Editing a minibinder against an mRNA interferase

A tryptophan on a loop of the target, an mRNA interferase from Eubacteriales, stands out in a site that mixes hydrophobic side chains with charged ones. Against this site lies a minibinder of 78 residues in four helices. All structures and binding effects described here are predicted, and none has been measured.

The target sequence: MSMIPVNRKFLRGDIYYANLEPHLGSEQGGIRPVVVVQNNTANCYSPNLIVAPVTSNTAKKPDHQAHVLVDSNRAFLQPSMILAESVQTISKGRLIRPMGRLSIPELIRLNYALLYQLDLNEWVWRKEAYERYLRYHC

The starting binder: MSEEDKKKLEELAKEHLELIDEVESQDDYDEKDYEKIEETLQQIMEILFKNPDVQEKLKKNPNLANLFRSMGIPVEDN

Predicted complex (target, then binder):
């Protein structure tokens, strides 16, 4: 049952619980959180959203740069991982209920994970972004 | 890429990282701070997406191509 108010504004970084069934091919399926990843203007007028699915299986390829680790907070009951490699378009009708919104640092990491898939993150901020990553994880 | 584009890209990347460091050092964030970060990122992507290798990767990943096209960044149609 959908708990989404009529005329809701969908913002990039918003998190929703969604039913991704039925799914096709290599699409992520199941009932799971998704993160809105398209810009705010397109969100308002489209019957669809471009989203990245979230999994609680944080042990699967945790070092993959297309995965964004997020800690538990108001939106997630346990540590979770955004799968930026699995971006897909879904109908707004698949949304079940709002779950909150990513923090700004989490949104920034999501942007990098999206660009990583195009081999773009190495050139622009390889040295400084890499040094910040090492500082945080060492 | 051209030398002009490389120089511009390095300037944008430095500005972009400085904006990120400023946001991450604060207890609160301002939506206007994030808007500046997104603006510099979009300028960076407009340069990077001139690379034909990037456009070829986008052709192989229509979901990503649709996303970046929805953000107003040039994506080749074929």
């Amino acid at each position: 049952m959908s708990m989404i108010p009529v005329n809701r504004k969908f913002l990039r970084g918003d998190i929703y619980y969604a039913n991704l069934e039925p799914h096709l091919g290599s699409e992520q399926g199941g009932i799971r959180p998704v993160v809105v990843v398209q810009n705010n203007t397109a969100n308002c007028y489209s019957p669809n959203l471009i989203v990245a699915p979230v999994t609680s299986n944080t042990a699967k390829k945790p070092d993959h740069q297309a995965h964004v680790l997020v800690d538990s907070n108001r939106a997630f009951l346990q540590p979770s991982m955004i799968l930026a490699e699995s971006v897909q378009t879904i109908s707004k009708g698949r949304l079940i209920r709002p779950m909150g919104r990513l923090s700004i640092p989490e949104l920034i990491r999501l942007n990098y994970a999206l660009l990583y898939q195009l081999d773009l993150n190495e050139w622009v901020w390889r040295k400084e972004a890499y040094e910040r990553y090492l500082r945080y994880h060492c | 890429m051209s030398e002009e584009d490389k120089k511009k890209l390095e300037e944008l990347a430095k500005e972009h990282l400085e904006l990120i460091d400023e946001v991450e050092s604060q207890d609160d964030y301002d939506e206007k701070d994030y808007e500046k970060i997104e603006e510099t990122l979009q300028q960076i992507m407009e340069i990077l997406f001139k690379n034909p290798d990037v456009q070829e990767k986008l052709k192989k990943n229509p979901n990503l191509a649709n996303l970046f096209r929805s953000m107003g960044i040039p994506v080749e149609d074929n």

Every edit is to the binder. Each design is made from the best one so far, called the parent, and is compared with it.

Problem: What follows from His16Thr in helix 1 together with Leu48Ile in helix 2?

Solution: Predicted affinity falls sharply. His16 rested on target Trp125, and Leu48 on target Leu120 and Val124. Neither replacement holds a lasting contact, and the binder shifts position. Side chains that branch close to the backbone may reach this hydrophobic patch poorly, though either edit could be responsible.

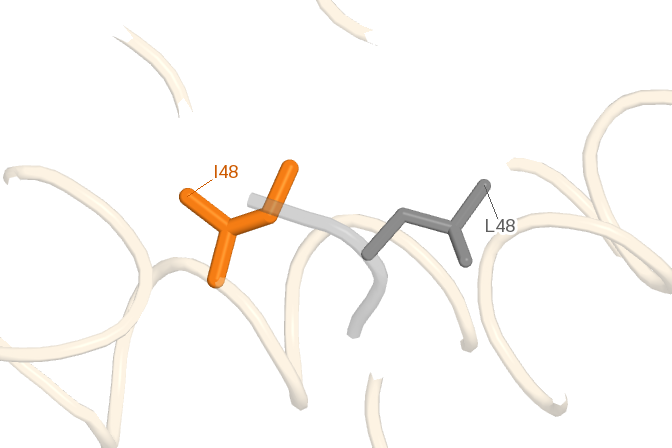
Leu48Ile, with the old binder overlaid on the new pose and no target residue near enough to draw; close-ups show old side chains gray, new ones orange and target residues blue. Here and below, any dashes link polar atoms that lie close in one sampled model; the text counts only contacts that most of the models share.

Problem: How does the binder fare with Tyr34Arg in helix 2 and Ile73Leu in a loop?

Solution: The pair is predicted to strengthen binding, and this design becomes the parent. Arg34 keeps the tyrosine's contacts with target Ile104 and Leu107, and trades a hydrogen bond to target Arg12 for one to the backbone of target Leu102. It also lies against target Arg101 despite their like charges. Position 73 has no stable contact before or after, but the two effects are not separated.

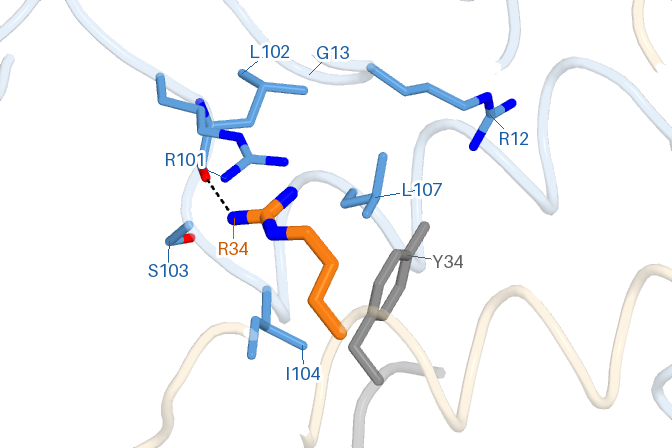
Tyr34Arg among target Arg12, Arg101, Leu102, Ile104 and Leu107.

Problem: What does Asn61His do in the loop between helices 3 and 4?

Solution: Predicted affinity rises, and the edit is carried forward. Asn61 only grazed target Gln117, whereas histidine hydrogen-bonds to that residue's backbone and leans on target Leu118. A ring that offers both a polar nitrogen and a flat face probably suits this edge of the hydrophobic patch.

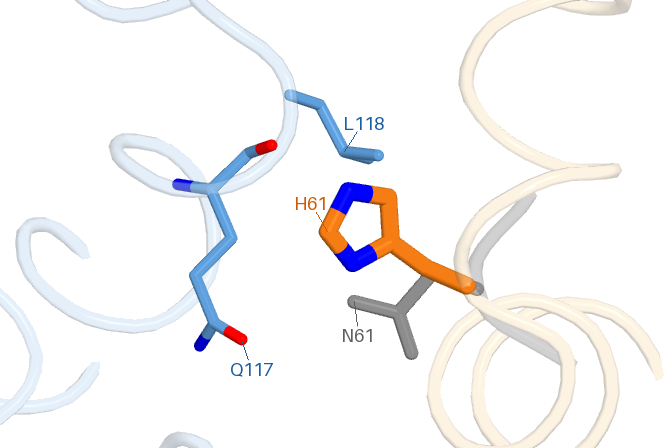
Asn61His beside target Gln117 and Leu118.

Problem: What comes of Met1Phe at the amino terminus with Glu31Ala in helix 2?

Solution: The design is strongly disfavored by the calculation. Phe1 touches target Trp123 as methionine did, but alanine gives up the glutamate's salt bridge to target Arg101 and hydrogen bond to target Asn40. The missing carboxylate is the likelier cause.

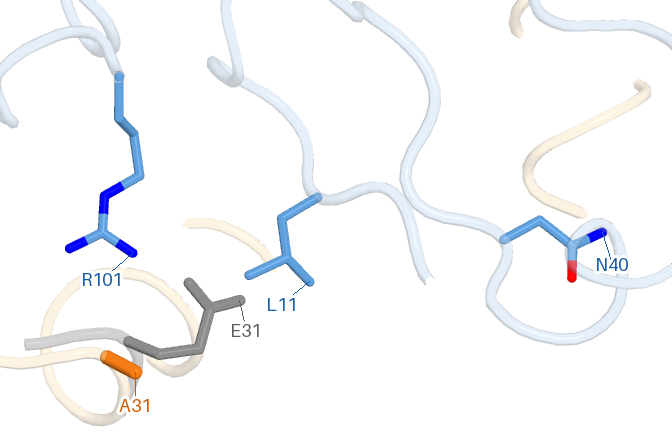
Glu31Ala with target Leu11, Asn40 and Arg101.

Problem: What if Leu48Lys in helix 2 accompanies the loop reversion His61Asn?

Solution: Binding is predicted to weaken greatly. Lys48 still meets target Leu120 but loses target Trp123, and it brings a charge to a greasy surface. Asn61 surrenders the histidine's hold on target Gln117 and Leu118. Both edits may contribute.

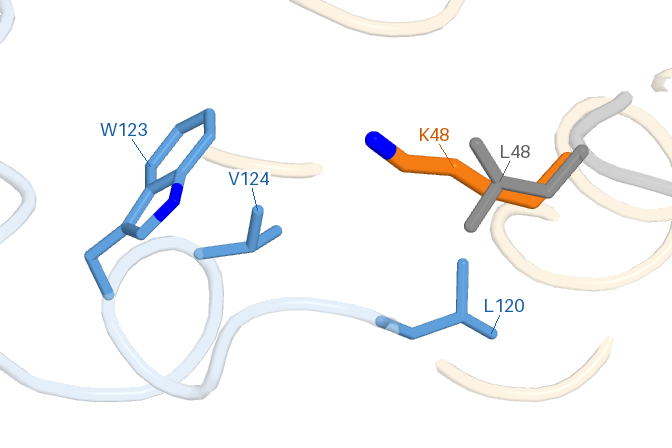
Leu48Lys near target Leu120, Trp123 and Val124.

Problem: How do Lys57Ala and Leu58Val, both in helix 3, affect the design?

Solution: Predicted affinity falls steeply. Lys57 formed a salt bridge with target Asp119 and a hydrogen bond to the backbone of target Leu118, and alanine can make neither. Val58 still touches target Leu118, which points toward the lysine as the larger loss without proving it.

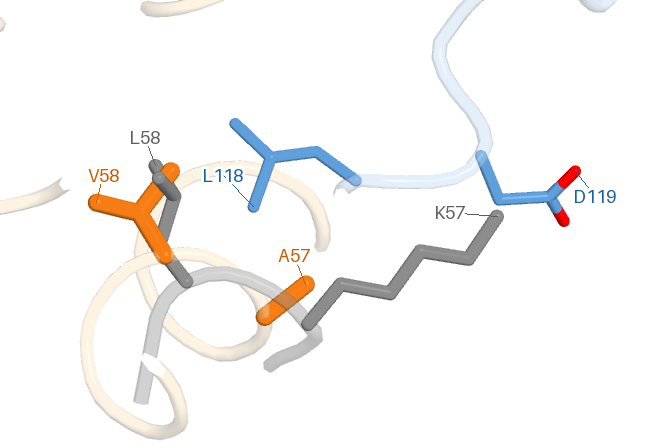
Lys57Ala and Leu58Val beside target Leu118 and Asp119.

Problem: What happens with Tyr29Asp, in the loop before helix 2, and the reversion Arg34Tyr?

Solution: Predicted affinity is about unchanged, so the parent stays. Asp29 remains against target Ile104, adding a hydrogen bond to its backbone and a contact with target Ser103. Tyr34 now bonds to the backbone of target Leu102 just as arginine does. In this setting, at least, position 34 seems not to need a positive charge.

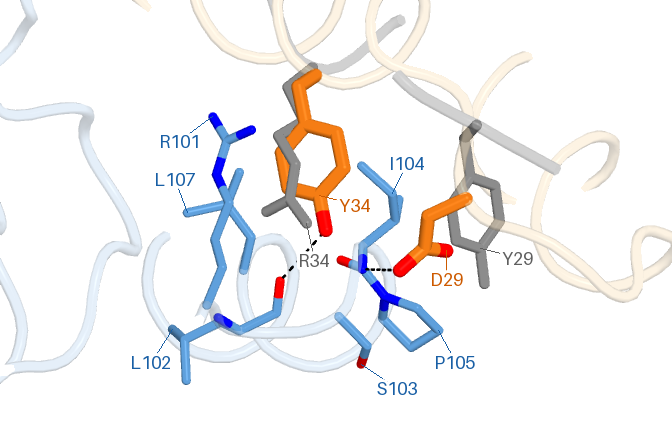
Arg34Tyr and Tyr29Asp along target Arg101 through Pro105 and Leu107.

Problem: What is the effect of Arg34His alone?

Solution: The edit is predicted to weaken binding. His34 keeps target Ile104 and Leu107 but loses the contact with target Arg101 and the backbone bond to target Leu102. Histidine is probably too short to do what arginine and tyrosine do here.

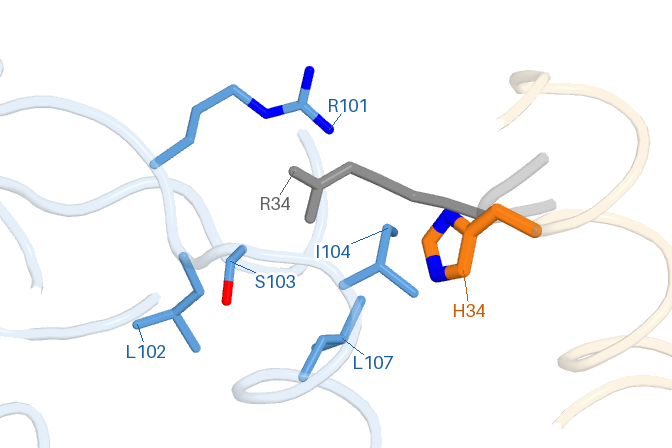
Arg34His with target Arg101, Leu102, Ile104 and Leu107.

Problem: How does Arg34Glu fare alongside Phe68Arg in helix 4?

Solution: The calculation disfavors the pair heavily. It finds no reliable placement for the binder, so the new contacts cannot be read. In the parent, Phe68 sits on target Leu118 and Arg34 on target Ile104 and Leu107. Crowding charged groups against those hydrophobic residues could be costly, but that is conjecture.

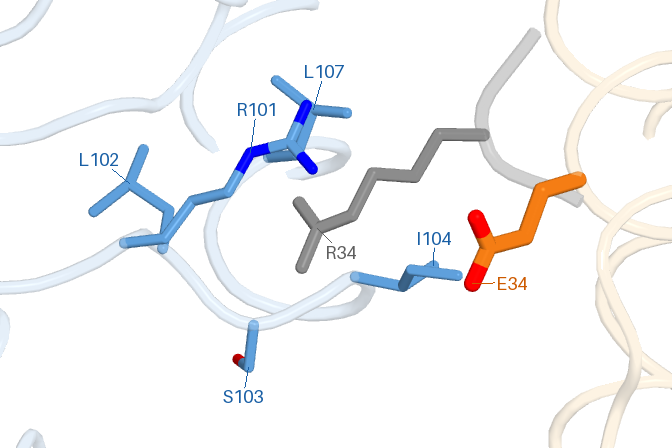
Arg34Glu overlaid on the parent's pose, near target Arg101, Leu102, Ile104 and Leu107.

Problem: Where do Arg34Leu and His61Asn leave the design?

Solution: Predicted affinity falls. Leu34 retains only target Ile104, and its side chain cannot form a hydrogen bond. Asn61 again merely brushes target Gln117. Since that reversion undoes a predicted gain, the leucine's own share is uncertain.

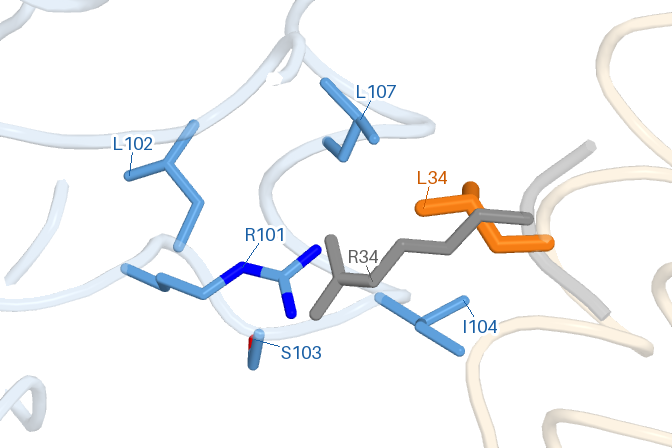
Arg34Leu with target Arg101, Leu102, Ile104 and Leu107.

Problem: What do the aromatic edits Leu48Tyr in helix 2 and Leu58Phe in helix 3 bring?

Solution: They are disfavored by the calculation. Tyr48 keeps target Trp123 but loses target Leu120, while Phe58 stays on target Leu118. Although some contacts form elsewhere, binder His16 and Ile20 leave target Trp125, and binder Val54 leaves target Leu120. The bulkier rings may disturb how the helices settle on the patch.

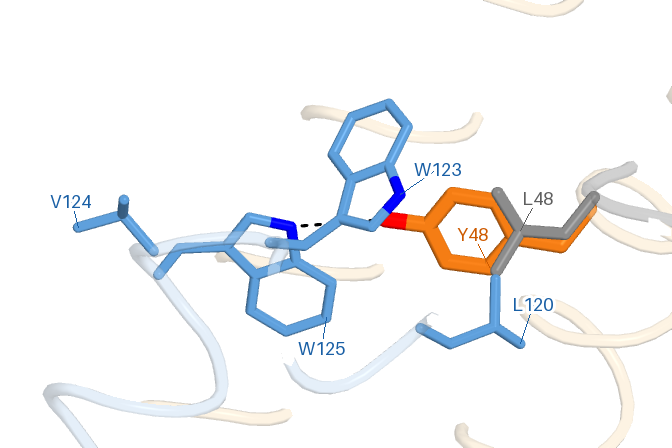
Leu48Tyr near target Leu120, Trp123, Val124 and Trp125.

Problem: What results from Glu31Lys and Glu38Lys, both in helix 2?

Solution: A large fall in affinity is predicted. Position 31 loses its salt bridge to target Arg101. Position 38 loses its bridge to target Arg12, along with its contacts to target Leu107 and Asn111. Lysines are likely to be repelled by the arginines that the glutamates paired with.

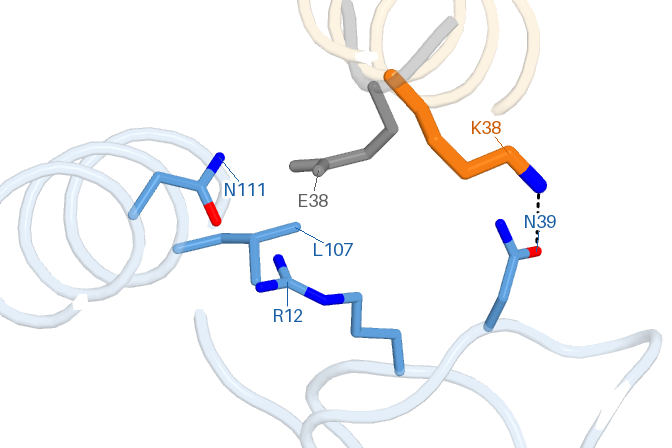
Glu38Lys among target Arg12, Asn39, Leu107 and Asn111.

Problem: What does Glu38Asp do by itself?

Solution: It is predicted to weaken binding. Asp38 preserves the salt bridge to target Arg12, but it neither hydrogen-bonds to target Asn111 nor touches target Leu107. Aspartate has the same charge and is one carbon shorter, so reach appears to matter here.

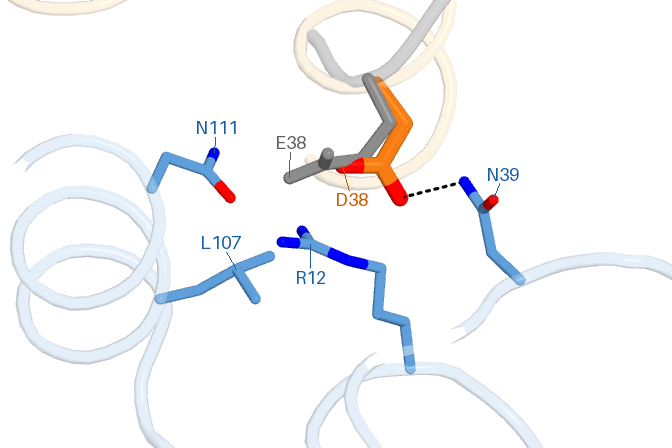
Glu38Asp among target Arg12, Asn39, Leu107 and Asn111.

Problem: And what does Glu31Lys do by itself?

Solution: Predicted affinity falls a long way. Lys31 finds no lasting partner, where glutamate engaged target Arg101 and Asn40. This design isolates position 31, and together with the alanine result it suggests that an acid is needed opposite the target arginine.

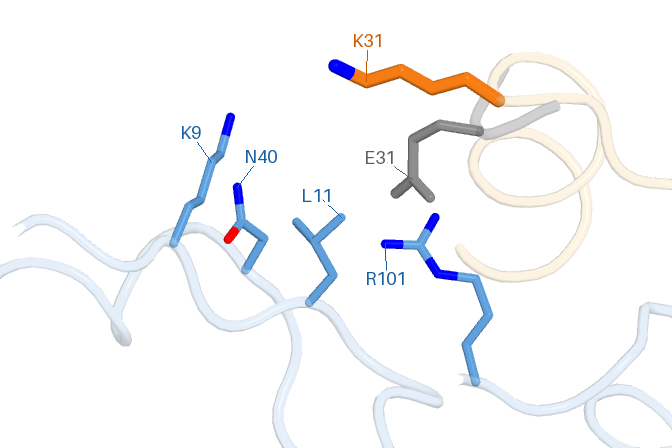
Glu31Lys with target Lys9, Leu11, Asn40 and Arg101.

Problem: How does the design respond to Glu31His in helix 2 and Lys57Gly in helix 3?

Solution: Much weaker binding is predicted. Neither new residue stays in touch with the target, so the salt bridges to target Arg101 and Asp119 disappear together. Glycine may also loosen its helix. The cost cannot be divided between the edits.

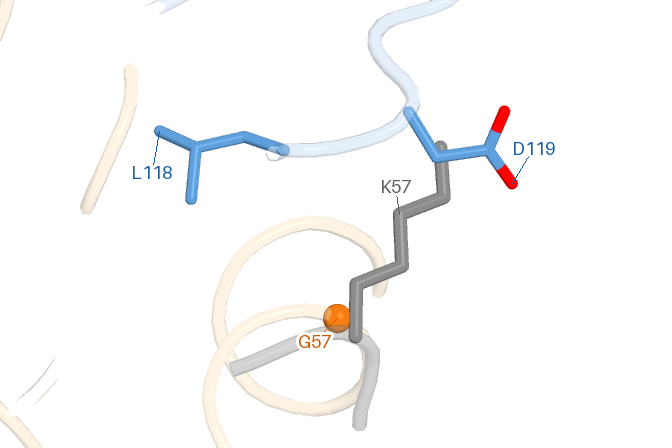
Lys57Gly beside target Leu118 and Asp119.

Problem: What about Glu24Gln in helix 1 with Glu35Gln in helix 2?

Solution: The calculation shows no real preference, and the parent is kept. Gln24 drops the glutamate's contact with target His137, and position 35 has no regular partner in either form. Neither acid was in a salt bridge with the target, which may be why their charges can be spared.

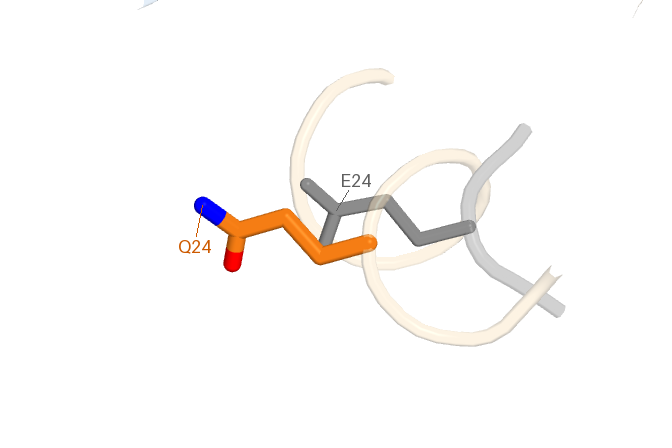
Glu24Gln, with the old binder overlaid on the new pose and no target residue near enough to draw.

Problem: What follows from Glu24Leu in helix 1 and Asp28Ser in the next loop?

Solution: The design is favored by the calculation and becomes the parent. In place of the glutamate's contact with target His137, Leu24 settles against target Pro105 and Tyr133, whose rings suit a nonpolar neighbor. Position 28 has no lasting contact either way. The leucine's packing is a plausible explanation, though neither edit is tested alone.

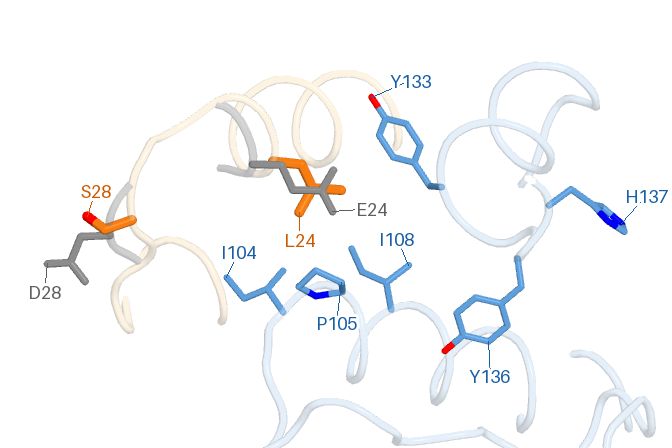
Glu24Leu and Asp28Ser with target Ile104, Pro105, Tyr133 and His137.

Problem: What happens when Tyr29Asp in the loop is paired with Arg34Lys in helix 2?

Solution: Predicted affinity holds about level, and the edits are not adopted. Asp29 only skims the target, where tyrosine lay on target Ile104 and Pro105. Lys34 touches target Ile104 and Leu107, and bonds to the target backbone at Arg12 instead of Leu102. Lysine seems able to stand in for arginine, although the two edits could be offsetting each other.

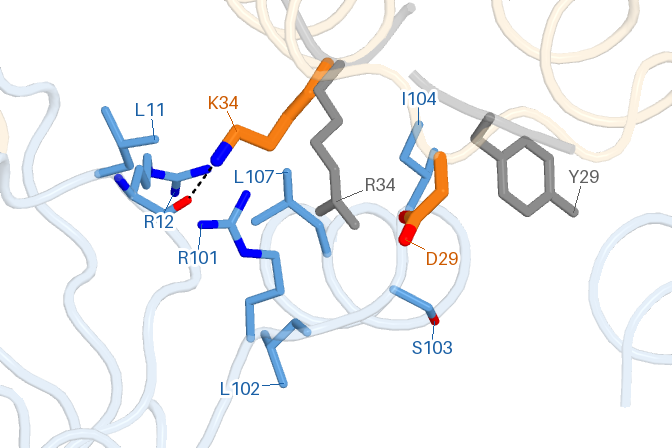
Arg34Lys and Tyr29Asp with target Arg12, Arg101, Leu102, Ile104 and Leu107.

The best design overall carries Glu24Leu, Asp28Ser, Tyr34Arg, Asn61His and Ile73Leu. Its predicted binding is far stronger than that of the starting binder, and its interface is modelled with confidence.

Its sequence: MSEEDKKKLEELAKEHLELIDEVLSQDSYDEKDREKIEETLQQIMEILFKNPDVQEKLKKHPNLANLFRSMGLPVEDN

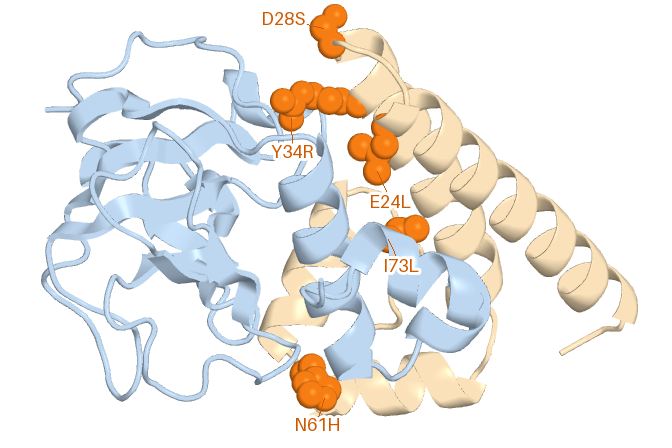
The final complex, with the target pale blue, the binder pale orange and the side chains that differ from the start as orange spheres.

What, then, does this target want from a binder? The predictions favor matched charges: binder Glu31 opposite target Arg101, binder Glu38 opposite target Arg12 and, on evidence from paired edits only, binder Lys57 opposite target Asp119. At position 38 they prefer glutamate, which also reaches target Asn111, over aspartate.

They also favor side chains that pack and hydrogen-bond at once. Binder His61 does so at target Gln117 and Leu118, and it is the one gain traced to a single edit. Binder position 34 appears to suit a long side chain that lies on target Ile104 and reaches the target backbone. Arginine serves, as do tyrosine and lysine when accompanied by Tyr29Asp.

On the hydrophobic surfaces, the favored designs keep binder Leu48 against target Leu120 and Trp123 and binder Leu58 and Phe68 against target Leu118, and the best adds Leu24 against target Pro105 and Tyr133. These preferences all rest on paired edits. The predictions argue against removing or reversing the salt-bridging charges, shortening position 34 or 38, and replacing the leucine at 48 with a charged, bulkier or differently branched side chain.